The most distinctive residue of this site was a lysine perched on a turn between two helices, flanked by another lysine and an arginine. It belonged to the target, ATP synthase subunit delta from Bacteroidota, and the binder was an antibody Fv.

Target sequence: MNNGKISTRYARALLYSAKEKHSEDKVYIDICLLNKAFSDFPELKHAISSPTITDEDKMKLLTTAVGKDANAETLLFIKFIIQKKREDYMPFIGLMYERLYHEEKRIVLSTVTTAVEIPKETASAITSYISKLRNATVELRTKTDSSIIGGFILDIEDNRMDASIKGQLSKLYKYAGH

Starting design: VH: QVQLKESGPGLVAPSQSLSITCTVSGFSLTDYGINWVRQPPGKGLEWLGMIARSAMTAYNSALKSRLSISKDNSKSQVFLKMNSLHTDDTARYYCAREDGADFSYWGQGTTLTVSS VL: DIQMTQSPASLSASVGETVTITCRASGNLFELLAWYQQKQGKSPQLLVYYAESLADGVPSRFSGSGSGTQYSLKINSLQPEDFGSYYCQHDGLRGTTFGGGTKLEIK

The two are predicted to dock like this:
Amino acid sequence: MNNGKISTRYARALLYSAKEKHSEDKVYIDICLLNKAFSDFPELKHAISSPTITDEDKMKLLTTAVGKDANAETLLFIKFIIQKKREDYMPFIGLMYERLYHEEKRIVLSTVTTAVEIPKETASAITSYISKLRNATVELRTKTDSSIIGGFILDIEDNRMDASIKGQLSKLYKYAGH
Amino acid sequence: QVQLKESGPGLVAPSQSLSITCTVSGFSLTDYGINWVRQPPGKGLEWLGMIARSAMTAYNSALKSRLSISKDNSKSQVFLKMNSLHTDDTARYYCAREDGADFSYWGQGTTLTVSS
Amino acid sequence: DIQMTQSPASLSASVGETVTITCRASGNLFELLAWYQQKQGKSPQLLVYYAESLADGVPSRFSGSGSGTQYSLKINSLQPEDFGSYYCQHDGLRGTTFGGGTKLEIK
């Protein structure tokens, strides 16, 4: 059985169950926190997959990752996955829920990376621009990375526009024969 | 070898309580959950509830008020208790090992008759 | 809770025939569905899980299919040992539900 196929089935089941309870938006928030925890702490994936970690401890780890305000549907789903010994799929289930939720709500995920934090007005302008470009609701995430020196990097779903000073200096370096 | 065996009282009067024991071997209850399923004579299967390896339980919503599932890991035993018995509770009672999305190993079942 | 209806309730067929048993659900099961065989006087035995995957030791003449609210179990070239009752089962977030069963009898 393909792991992606299994994970998609569980993600679809969660989204549908949450929609029936009118909690799919709150579950989305919880899942985004879980996805961030997996990204920020690679050891979390290893821990929940370990045969030496008890179910109680796996539940505590995942509950901590989604936080104290987690929706009841999210907690029910985490218990279900652990009880069914499917915790290995949890990271991909989380990613698939996010994608399925965005498709259901017609949300375009975008990230702007800048050297210094941008004002809210600038973030709103970027959001409006992308929304008109894609004829969709936009979720804009901002990221600060001083290593780009200046300018910005804009990711719209799978497409990247690199207008950073770091990127332009890198192109200039290659042009000069390095 | 994985085995499950149910044992119970056989015959019980209405309004009384039932206790059925599932004794397992070949695996640990700390590694696998156990589900309870019943089958009235000549009828289909009805899920009653489960106890996870963590000892967390879930029950059929229609029967929840009358059911209690517990276990003793050291004795390799799972217990089904049902209160306020009716003649409609007459059935063969099975325990089955949870293997993710399915029940791969079943006991042979024990028959309960509820009759005055 | 999800309600599941199996059809037909009973079916007569001859050795060598191909039969199909259907399970219809009141809501989407997302392929979280298993099939069991129960021979007379015996406990149920797993045939198919995740709608389409054969359990270990199950002959390839058995196949599962379906999505959404409708699923099927197909038995190609029936053998004498295939006669008995068949049940679908959904294992969802809120519990487990069985279909009403299909009795497969020799013609």
């Amino acid at each position: 059985m393909n792991n992606g196929k299994i994970s998609t089935r569980y993600a679809r089941a969660l989204l549908y169950s949450a929609k029936e309870k009118h909690s799919e938006d709150k579950v989305y928030i919880d899942i985004c926190l879980l996805n961030k925890a997996f990204s920020d702490f690679p050891e979390l994936k290893h821990a929940i997959s370990s045969p030496t970690i008890t179910d109680e401890d796996k539940m505590k780890l995942l509950t901590t990752a989604v936080g104290k305000d987690a929706n009841a549907e999210t907690l029910l789903f985490i218990k279900f996955i652990i009880q069914k010994k499917r915790e290995d799929y949890m990271p991909f289930i989380g990613l698939m829920y996010e994608r399925l939720y965005h498709e259901e709500k017609r949300i375009v995920l975008s990230t702007v990376t800048t050297a210094v934090e941008i004002p809210k007005e600038t973030a709103s302008a970027i959001t409006s621009y992308i929304s008109k470009l894609r004829n969709a609701t936009v979720e804009l995430r901002t990221k600060t990375d001083s290593s780009i020196i200046g300018g910005f990097i804009l990711d719209i779903e799978d497409n990247r526009m690199d207008a950073s000073i770091k990127g332009q200096l890198s192109k200039l370096y290659k042009y000069a024969g390095h | 070898q994985v085995q499950l065996k149910e044992s119970g009282p056989g015959l019980v009067a209405p309004s009384q309580s039932l206790s059925i024991t599932c004794t397992v071997s070949g695996f640990s209850l700390t590694d696998y959950g156990i589900n309870w399923v019943r089958q009235p004579p000549g009828k289909g299967l009805e899920w009653l509830g489960m106890i996870a390896r963590s000892a967390m339980t879930a029950y059929n919503s229609a029967l929840k008020s009358r059911l209690s599932i517990s276990k003793d890991n050291s004795k390799s035993q799972v217990f089904l208790k049902m209160n306020s018995l009716h003649t409609d509770d007459t059935a063969r009672y099975y325990c089955a090992r949870e293997d993710g999305a399915d029940f791969s190993y079943w006991g042979q079942g024990t028959t309960l008759t509820v009759s005055s | 809770d999800i309600q599941m209806t199996q059809s037909p309730a009973s079916l007569s067929a001859s050795v060598g025939e191909t039969v199909t048993i259907t399970c219809r659900a009141s809501g989407n099961l997302f392929e979280l569905l298993a099939w069991y065989q129960q021979k007379q006087g015996k406990s149920p035995q797993l045939l198919v899980y995740y709608a389409e995957s054969l359990a270990d030791g199950v002959p390839s003449r058995f196949s599962g299919s379906g999505s959404g609210t409708q699923y099927s179990l197909k038995i190609n070239s029936l053998q004498p040992e295939d006669f008995g009752s068949y049940y679908c089962q959904h294992d969802g977030l809120r519990g487990t539900t069985f279909g009403g069963g299909t009795k497969l009898e020799i013609k």

Numbering runs sequentially along each chain, with no antibody scheme. Antibody residues are labelled heavy-chain or light-chain, and all others are the target's. Every structure and effect here came from computer prediction, and nothing was measured. Each mutant was built on the best design so far and compared with it.

## Mutant 1

Light-chain R94→H gave a large predicted loss. In CDR-L3, the arginine had formed a salt bridge with E73 and a hydrogen bond to S17, despite the like charge of K21 nearby. The mutant could not be placed reliably, perhaps because the shorter, mostly neutral histidine could not supply that bridge.

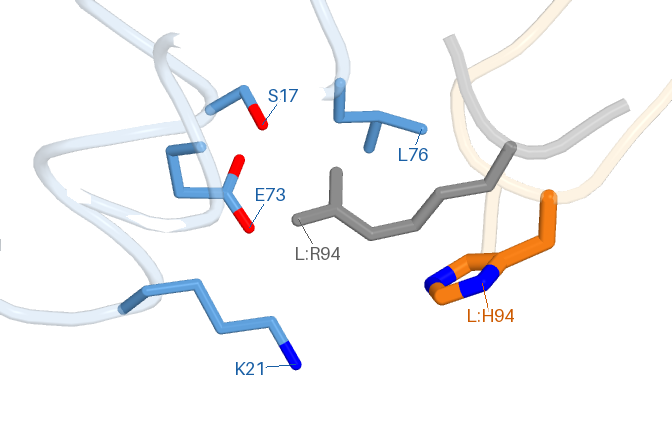
Light-chain R94→H, laid onto the earlier pose near S17, K21, E73 and L76, with the old side chain gray, the new one orange and target residues blue. Each close-up shows one of several predicted models, with close polar atoms joined by dashes; only those that persist from model to model count as bonds in the text.

## Mutant 2

With light-chain F30→L, the modelled interaction got much weaker. The CDR-L1 phenylalanine had rested against R12, A13 and Y16, and no dependable pose emerged without it. Leucine is also hydrophobic, so the broad, flat ring probably mattered.

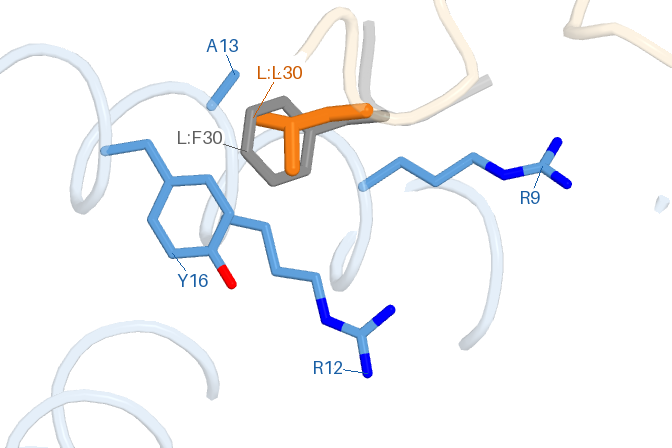
Light-chain F30→L beside R9, R12, A13 and Y16.

## Mutant 3

Heavy-chain Y32→A left predicted affinity about unchanged. Both side chains only grazed K85, suggesting that this CDR-H1 ring contributed little. The starting design stayed in place.

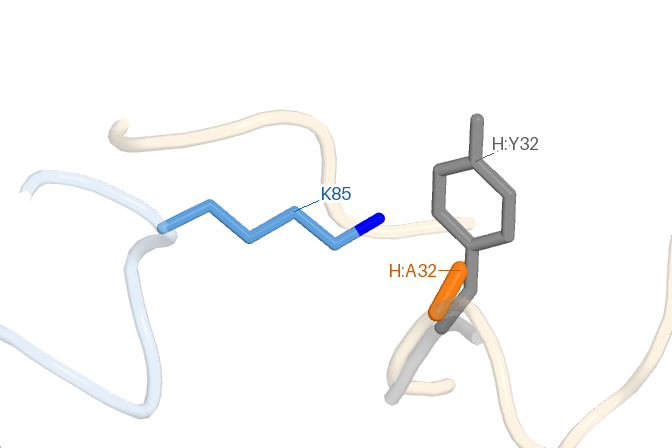
Heavy-chain Y32→A near K85.

## Mutant 4

Heavy-chain D31→S with light-chain R94→D was predicted to bind far more weakly, and its pose was uncertain. Heavy-chain D31 had made a backbone hydrogen bond to K85, which serine could in principle keep. An acid replacing E73's salt-bridge partner was the likelier problem, though the swaps were not separated.

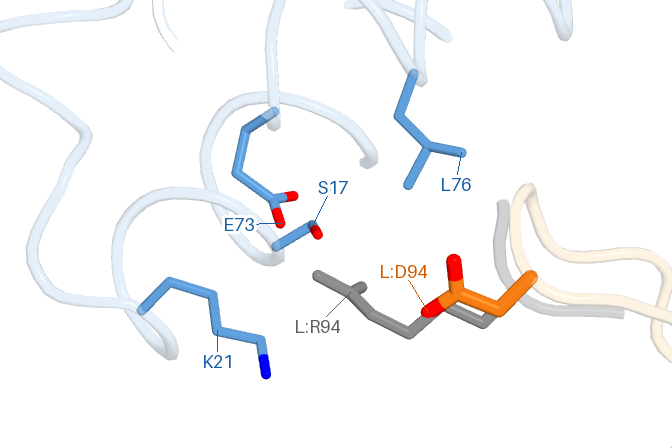
Light-chain R94→D, laid onto the earlier pose near S17, K21, E73 and L76.

## Mutant 5

Predicted affinity decreased sharply with heavy-chain G100→R and light-chain F30→Y, leaving no trustworthy pose. The CDR-H3 glycine had brushed K84 and R86, which might repel an arginine. Tyrosine kept the ring but added a hydroxyl near R12, A13 and Y16. Either swap could have been responsible.

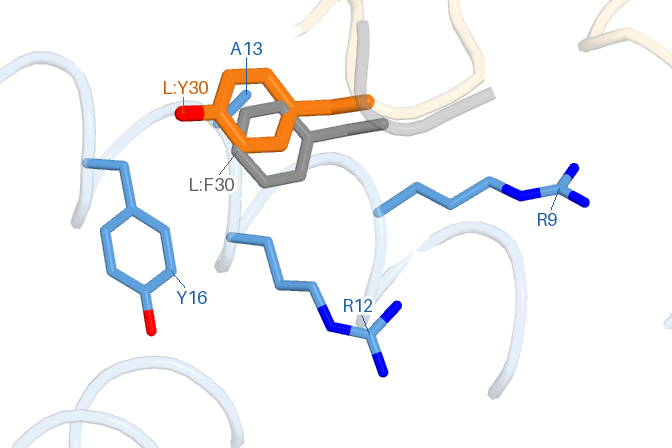
Light-chain F30→Y beside R9, R12, A13 and Y16.

## Mutant 6

Heavy-chain A55→S with light-chain L93→I produced a predicted gain and became the best design so far. Leucine had contacted F77 and F80, while isoleucine also reached A13 and L76. Light-chain D91 now nestled against K84 too. Heavy-chain position 55 made no consistent contact either way, so a better hydrophobic fit was the plausible cause, though it was not isolated.

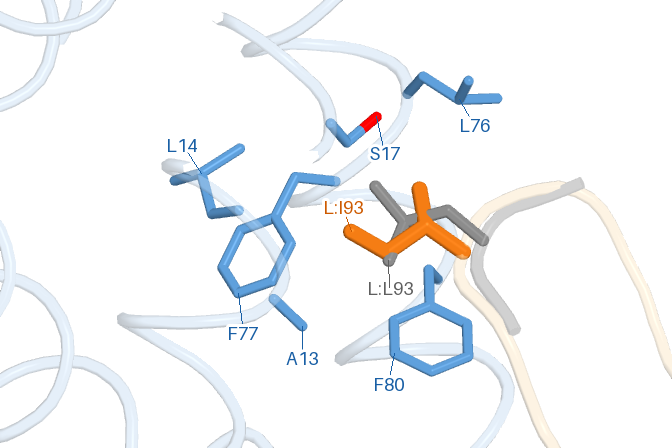
Light-chain L93→I among A13, L14, S17, L76, F77 and F80.

## Mutant 7

Light-chain L32→W and S53→R together made the modelled interaction far weaker. The leucine had leaned on Y10, and the serine had skimmed M1. With no credible pose, crowding by tryptophan and extra positive charge near a basic surface both remained possible explanations.

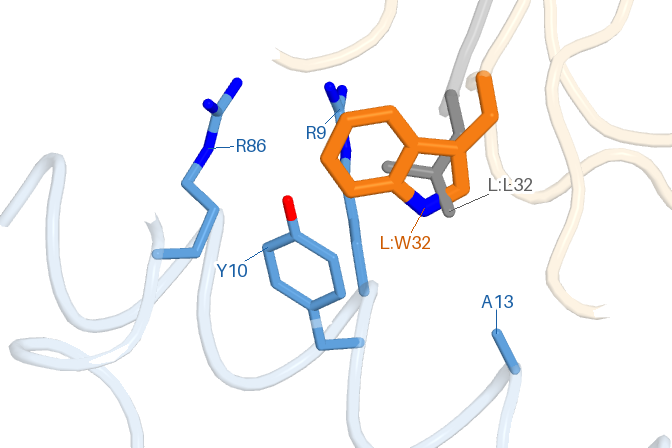
Light-chain L32→W beside R9, Y10, A13 and R86.

## Mutant 8

Light-chain F30→E plus D91→G brought a large predicted loss, and the complex could not be modelled with confidence. The pair removed both the ring against R12, A13 and Y16 and a salt bridge to K84. Any attraction between the new glutamate and R12 apparently could not compensate.

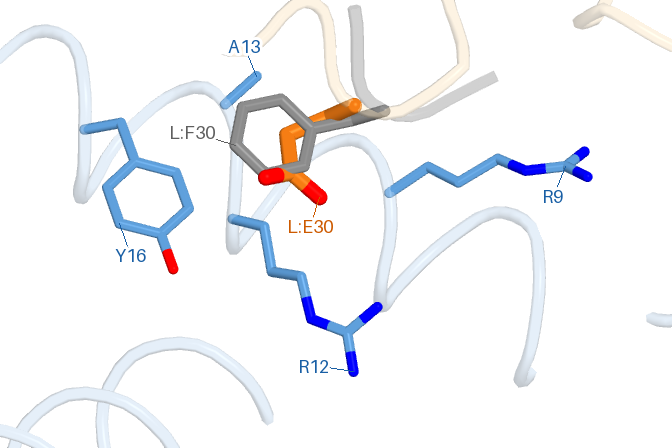
Light-chain F30→E beside R9, R12, A13 and Y16.

## Mutant 9

The mutant carrying heavy-chain G100→R and light-chain Y50→R was predicted to bind much more weakly. The CDR-L2 tyrosine had lain against M1, I6 and Y10 and hydrogen-bonded to Y10 and R86. No reliable pose remained, possibly from losing that ring, from bringing arginines near R86, or both.

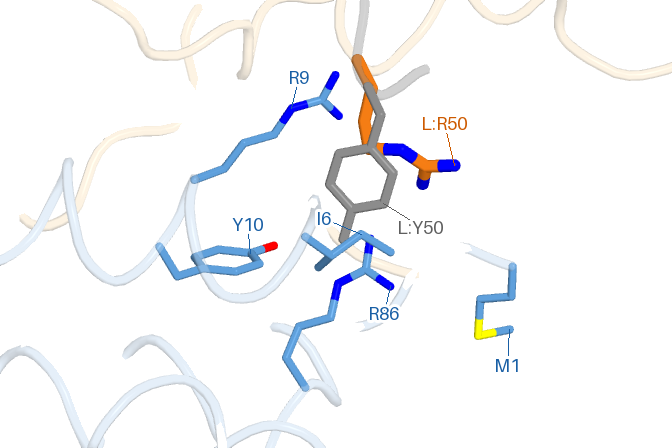
Light-chain Y50→R beside M1, I6, R9, Y10 and R86.

## Mutant 10

Light-chain R94→L decreased predicted affinity steeply and left the pose unresolved. Leucine could offer neither the salt bridge to E73 nor the hydrogen bond to S17. As with histidine and aspartate, the result suggested a need for a long, positive side chain.

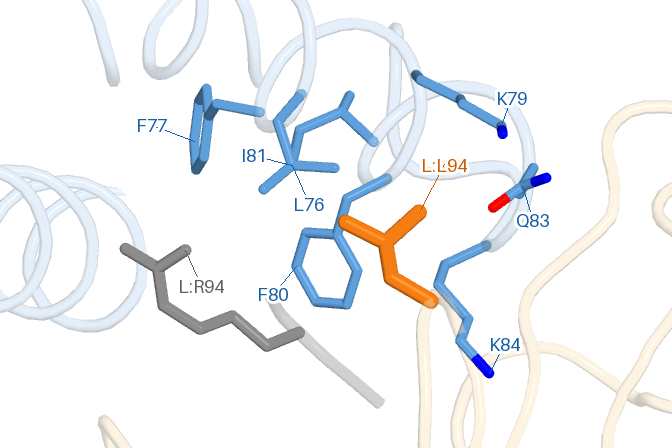
Light-chain R94→L, laid onto the earlier pose and shown with L76, F77, K79, F80, I81, Q83 and K84.

## Mutant 11

Heavy-chain G100→W strengthened the modelled interaction and was carried forward. Where glycine had hardly reached K84 and R86, tryptophan settled against K85, R86 and Y89, with backbone-mediated hydrogen bonds to K85 and R86. Its uncharged ring likely filled unused space along these long basic side chains, outweighing the packing that heavy-chain E98 lost with K84.

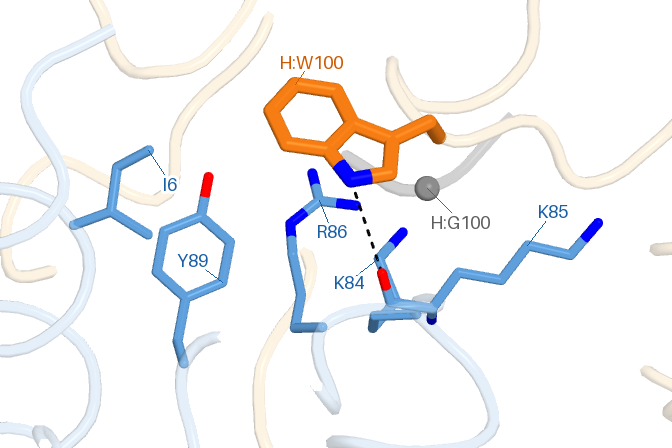
Heavy-chain G100→W among I6, K84, K85, R86 and Y89.

## Mutant 12

Heavy-chain A52→G with A58→S increased predicted affinity, making this the best design so far. Position 52 stayed marginal, but the new serine hydrogen-bonded to Q83, where alanine had made no lasting contact. Heavy-chain R53 and M56 gained backbone hydrogen bonds to D55 and Q83 respectively, and heavy-chain R53 eased away from the positive charge of K85. Light-chain N28 also met Y16. Glycine may have let CDR-H2 settle closer, but neither swap could be credited alone.

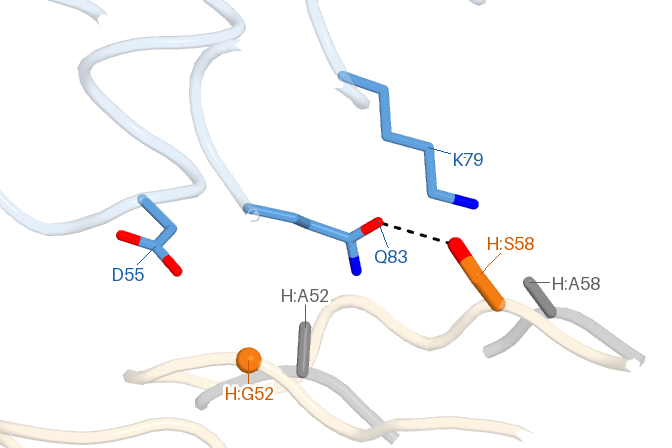
Heavy-chain A52→G and A58→S near D55, K79 and Q83.

## Mutant 13

A large predicted loss followed heavy-chain S54→R and S58→N. The serines had hydrogen-bonded to E56 and Q83, respectively, and the mutant had no convincing pose. One or both larger side chains may have fitted this close approach poorly.

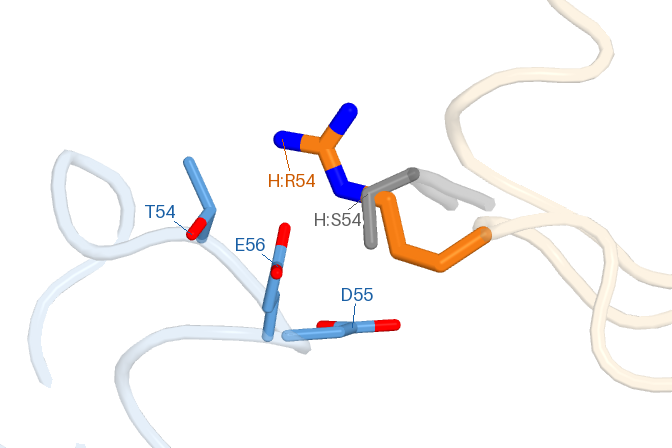
Heavy-chain S54→R near T54, D55 and E56.

## Mutant 14

With heavy-chain E98→D and light-chain N28→S, the design was predicted to bind far more weakly. Aspartate kept the K84 salt bridge and added packing there, while serine only brushed Y16. Heavy-chain R53 lost its backbone hydrogen bond to D55, and heavy-chain W100 lost its hydrogen bond to R86 and a contact with I6. The shorter acid might have shifted the loops, but the local contacts hardly explained so large a drop.

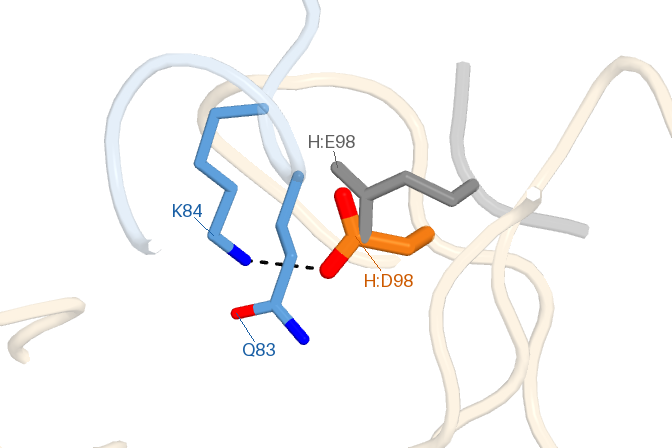
Heavy-chain E98→D near Q83 and K84.

## Mutant 15

Heavy-chain S55→D plus light-chain G92→P weakened the modelled interaction greatly and left its geometry uncertain. The serine had by then acquired a backbone hydrogen bond to E56, which could repel aspartate. The glycine had scarcely touched F80, but proline might have distorted CDR-L3.

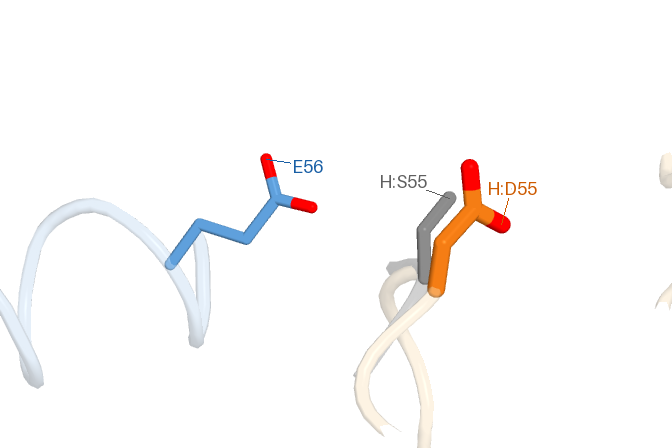
Heavy-chain S55→D near E56.

## Mutant 16

Light-chain N28→R made no real difference to predicted affinity and was not kept. Arginine preserved the contact with Y16 and added a hydrogen bond to it. The contacts did not explain why this brought no benefit.

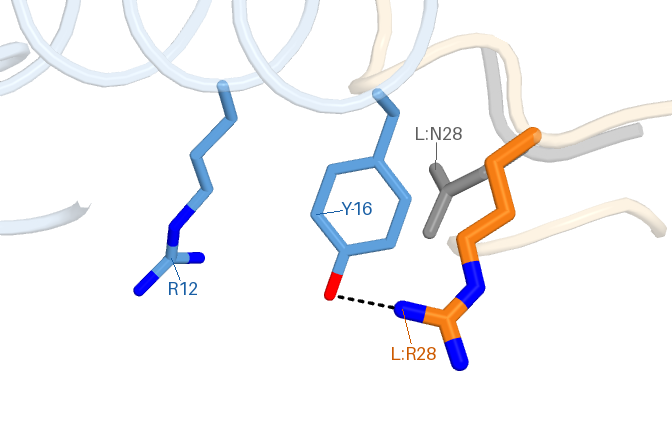
Light-chain N28→R near R12 and Y16.

## Mutant 17

Predicted affinity decreased markedly with heavy-chain S54→R and light-chain F30→V. Arginine traded the E56 hydrogen bond for one to the P51 backbone and lay against T54 and D55. Valine kept the ring's neighbours and added R9, though it probably covered them less fully. Heavy-chain R53 and W100 lost the same contacts as in mutant 14, suggesting a wider shift from either swap.

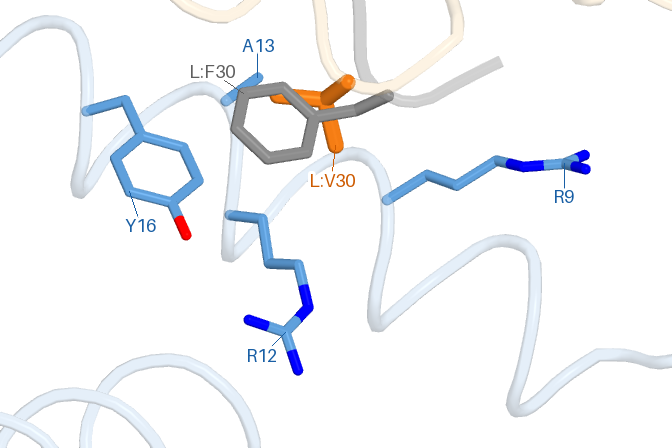
Light-chain F30→V beside R9, R12, A13 and Y16.

## What the predictions favor

The best design overall was mutant 12, predicted to bind far more tightly than the start. It carried heavy-chain A52→G, A55→S, A58→S and G100→W, plus light-chain L93→I.

Final sequence: VH: QVQLKESGPGLVAPSQSLSITCTVSGFSLTDYGINWVRQPPGKGLEWLGMIGRSSMTSYNSALKSRLSISKDNSKSQVFLKMNSLHTDDTARYYCAREDWADFSYWGQGTTLTVSS VL: DIQMTQSPASLSASVGETVTITCRASGNLFELLAWYQQKQGKSPQLLVYYAESLADGVPSRFSGSGSGTQYSLKINSLQPEDFGSYYCQHDGIRGTTFGGGTKLEIK

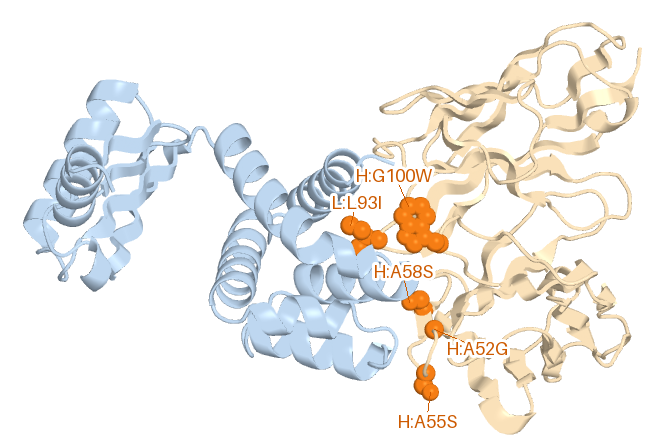
The final complex, with the target pale blue, the binder pale orange and side chains that differ from the start as orange spheres.

Single swaps gave the clearest guidance. The predictions favored arginine at light-chain 94 for E73 and S17, phenylalanine at light-chain 30 against R12, A13 and Y16, and tryptophan at heavy-chain 100 along K85, R86 and Y89.

Paired swaps gave weaker support for isoleucine at light-chain 93 by F77 and F80, and for leucine at light-chain 32 and tyrosine at light-chain 50 around Y10. They also favored heavy-chain E98 and light-chain D91 facing K84, and a compact CDR-H2 with serines toward E56 and Q83. Heavy-chain R53, never varied, formed salt bridges with D55 and E87.

The predictions argued against replacing light-chain R94 or F30 and, less certainly, against new arginines near R86 or bulkier residues at heavy-chain 54, 55 and 58. Heavy-chain 32 and light-chain 28 each tolerated a swap without a predicted gain.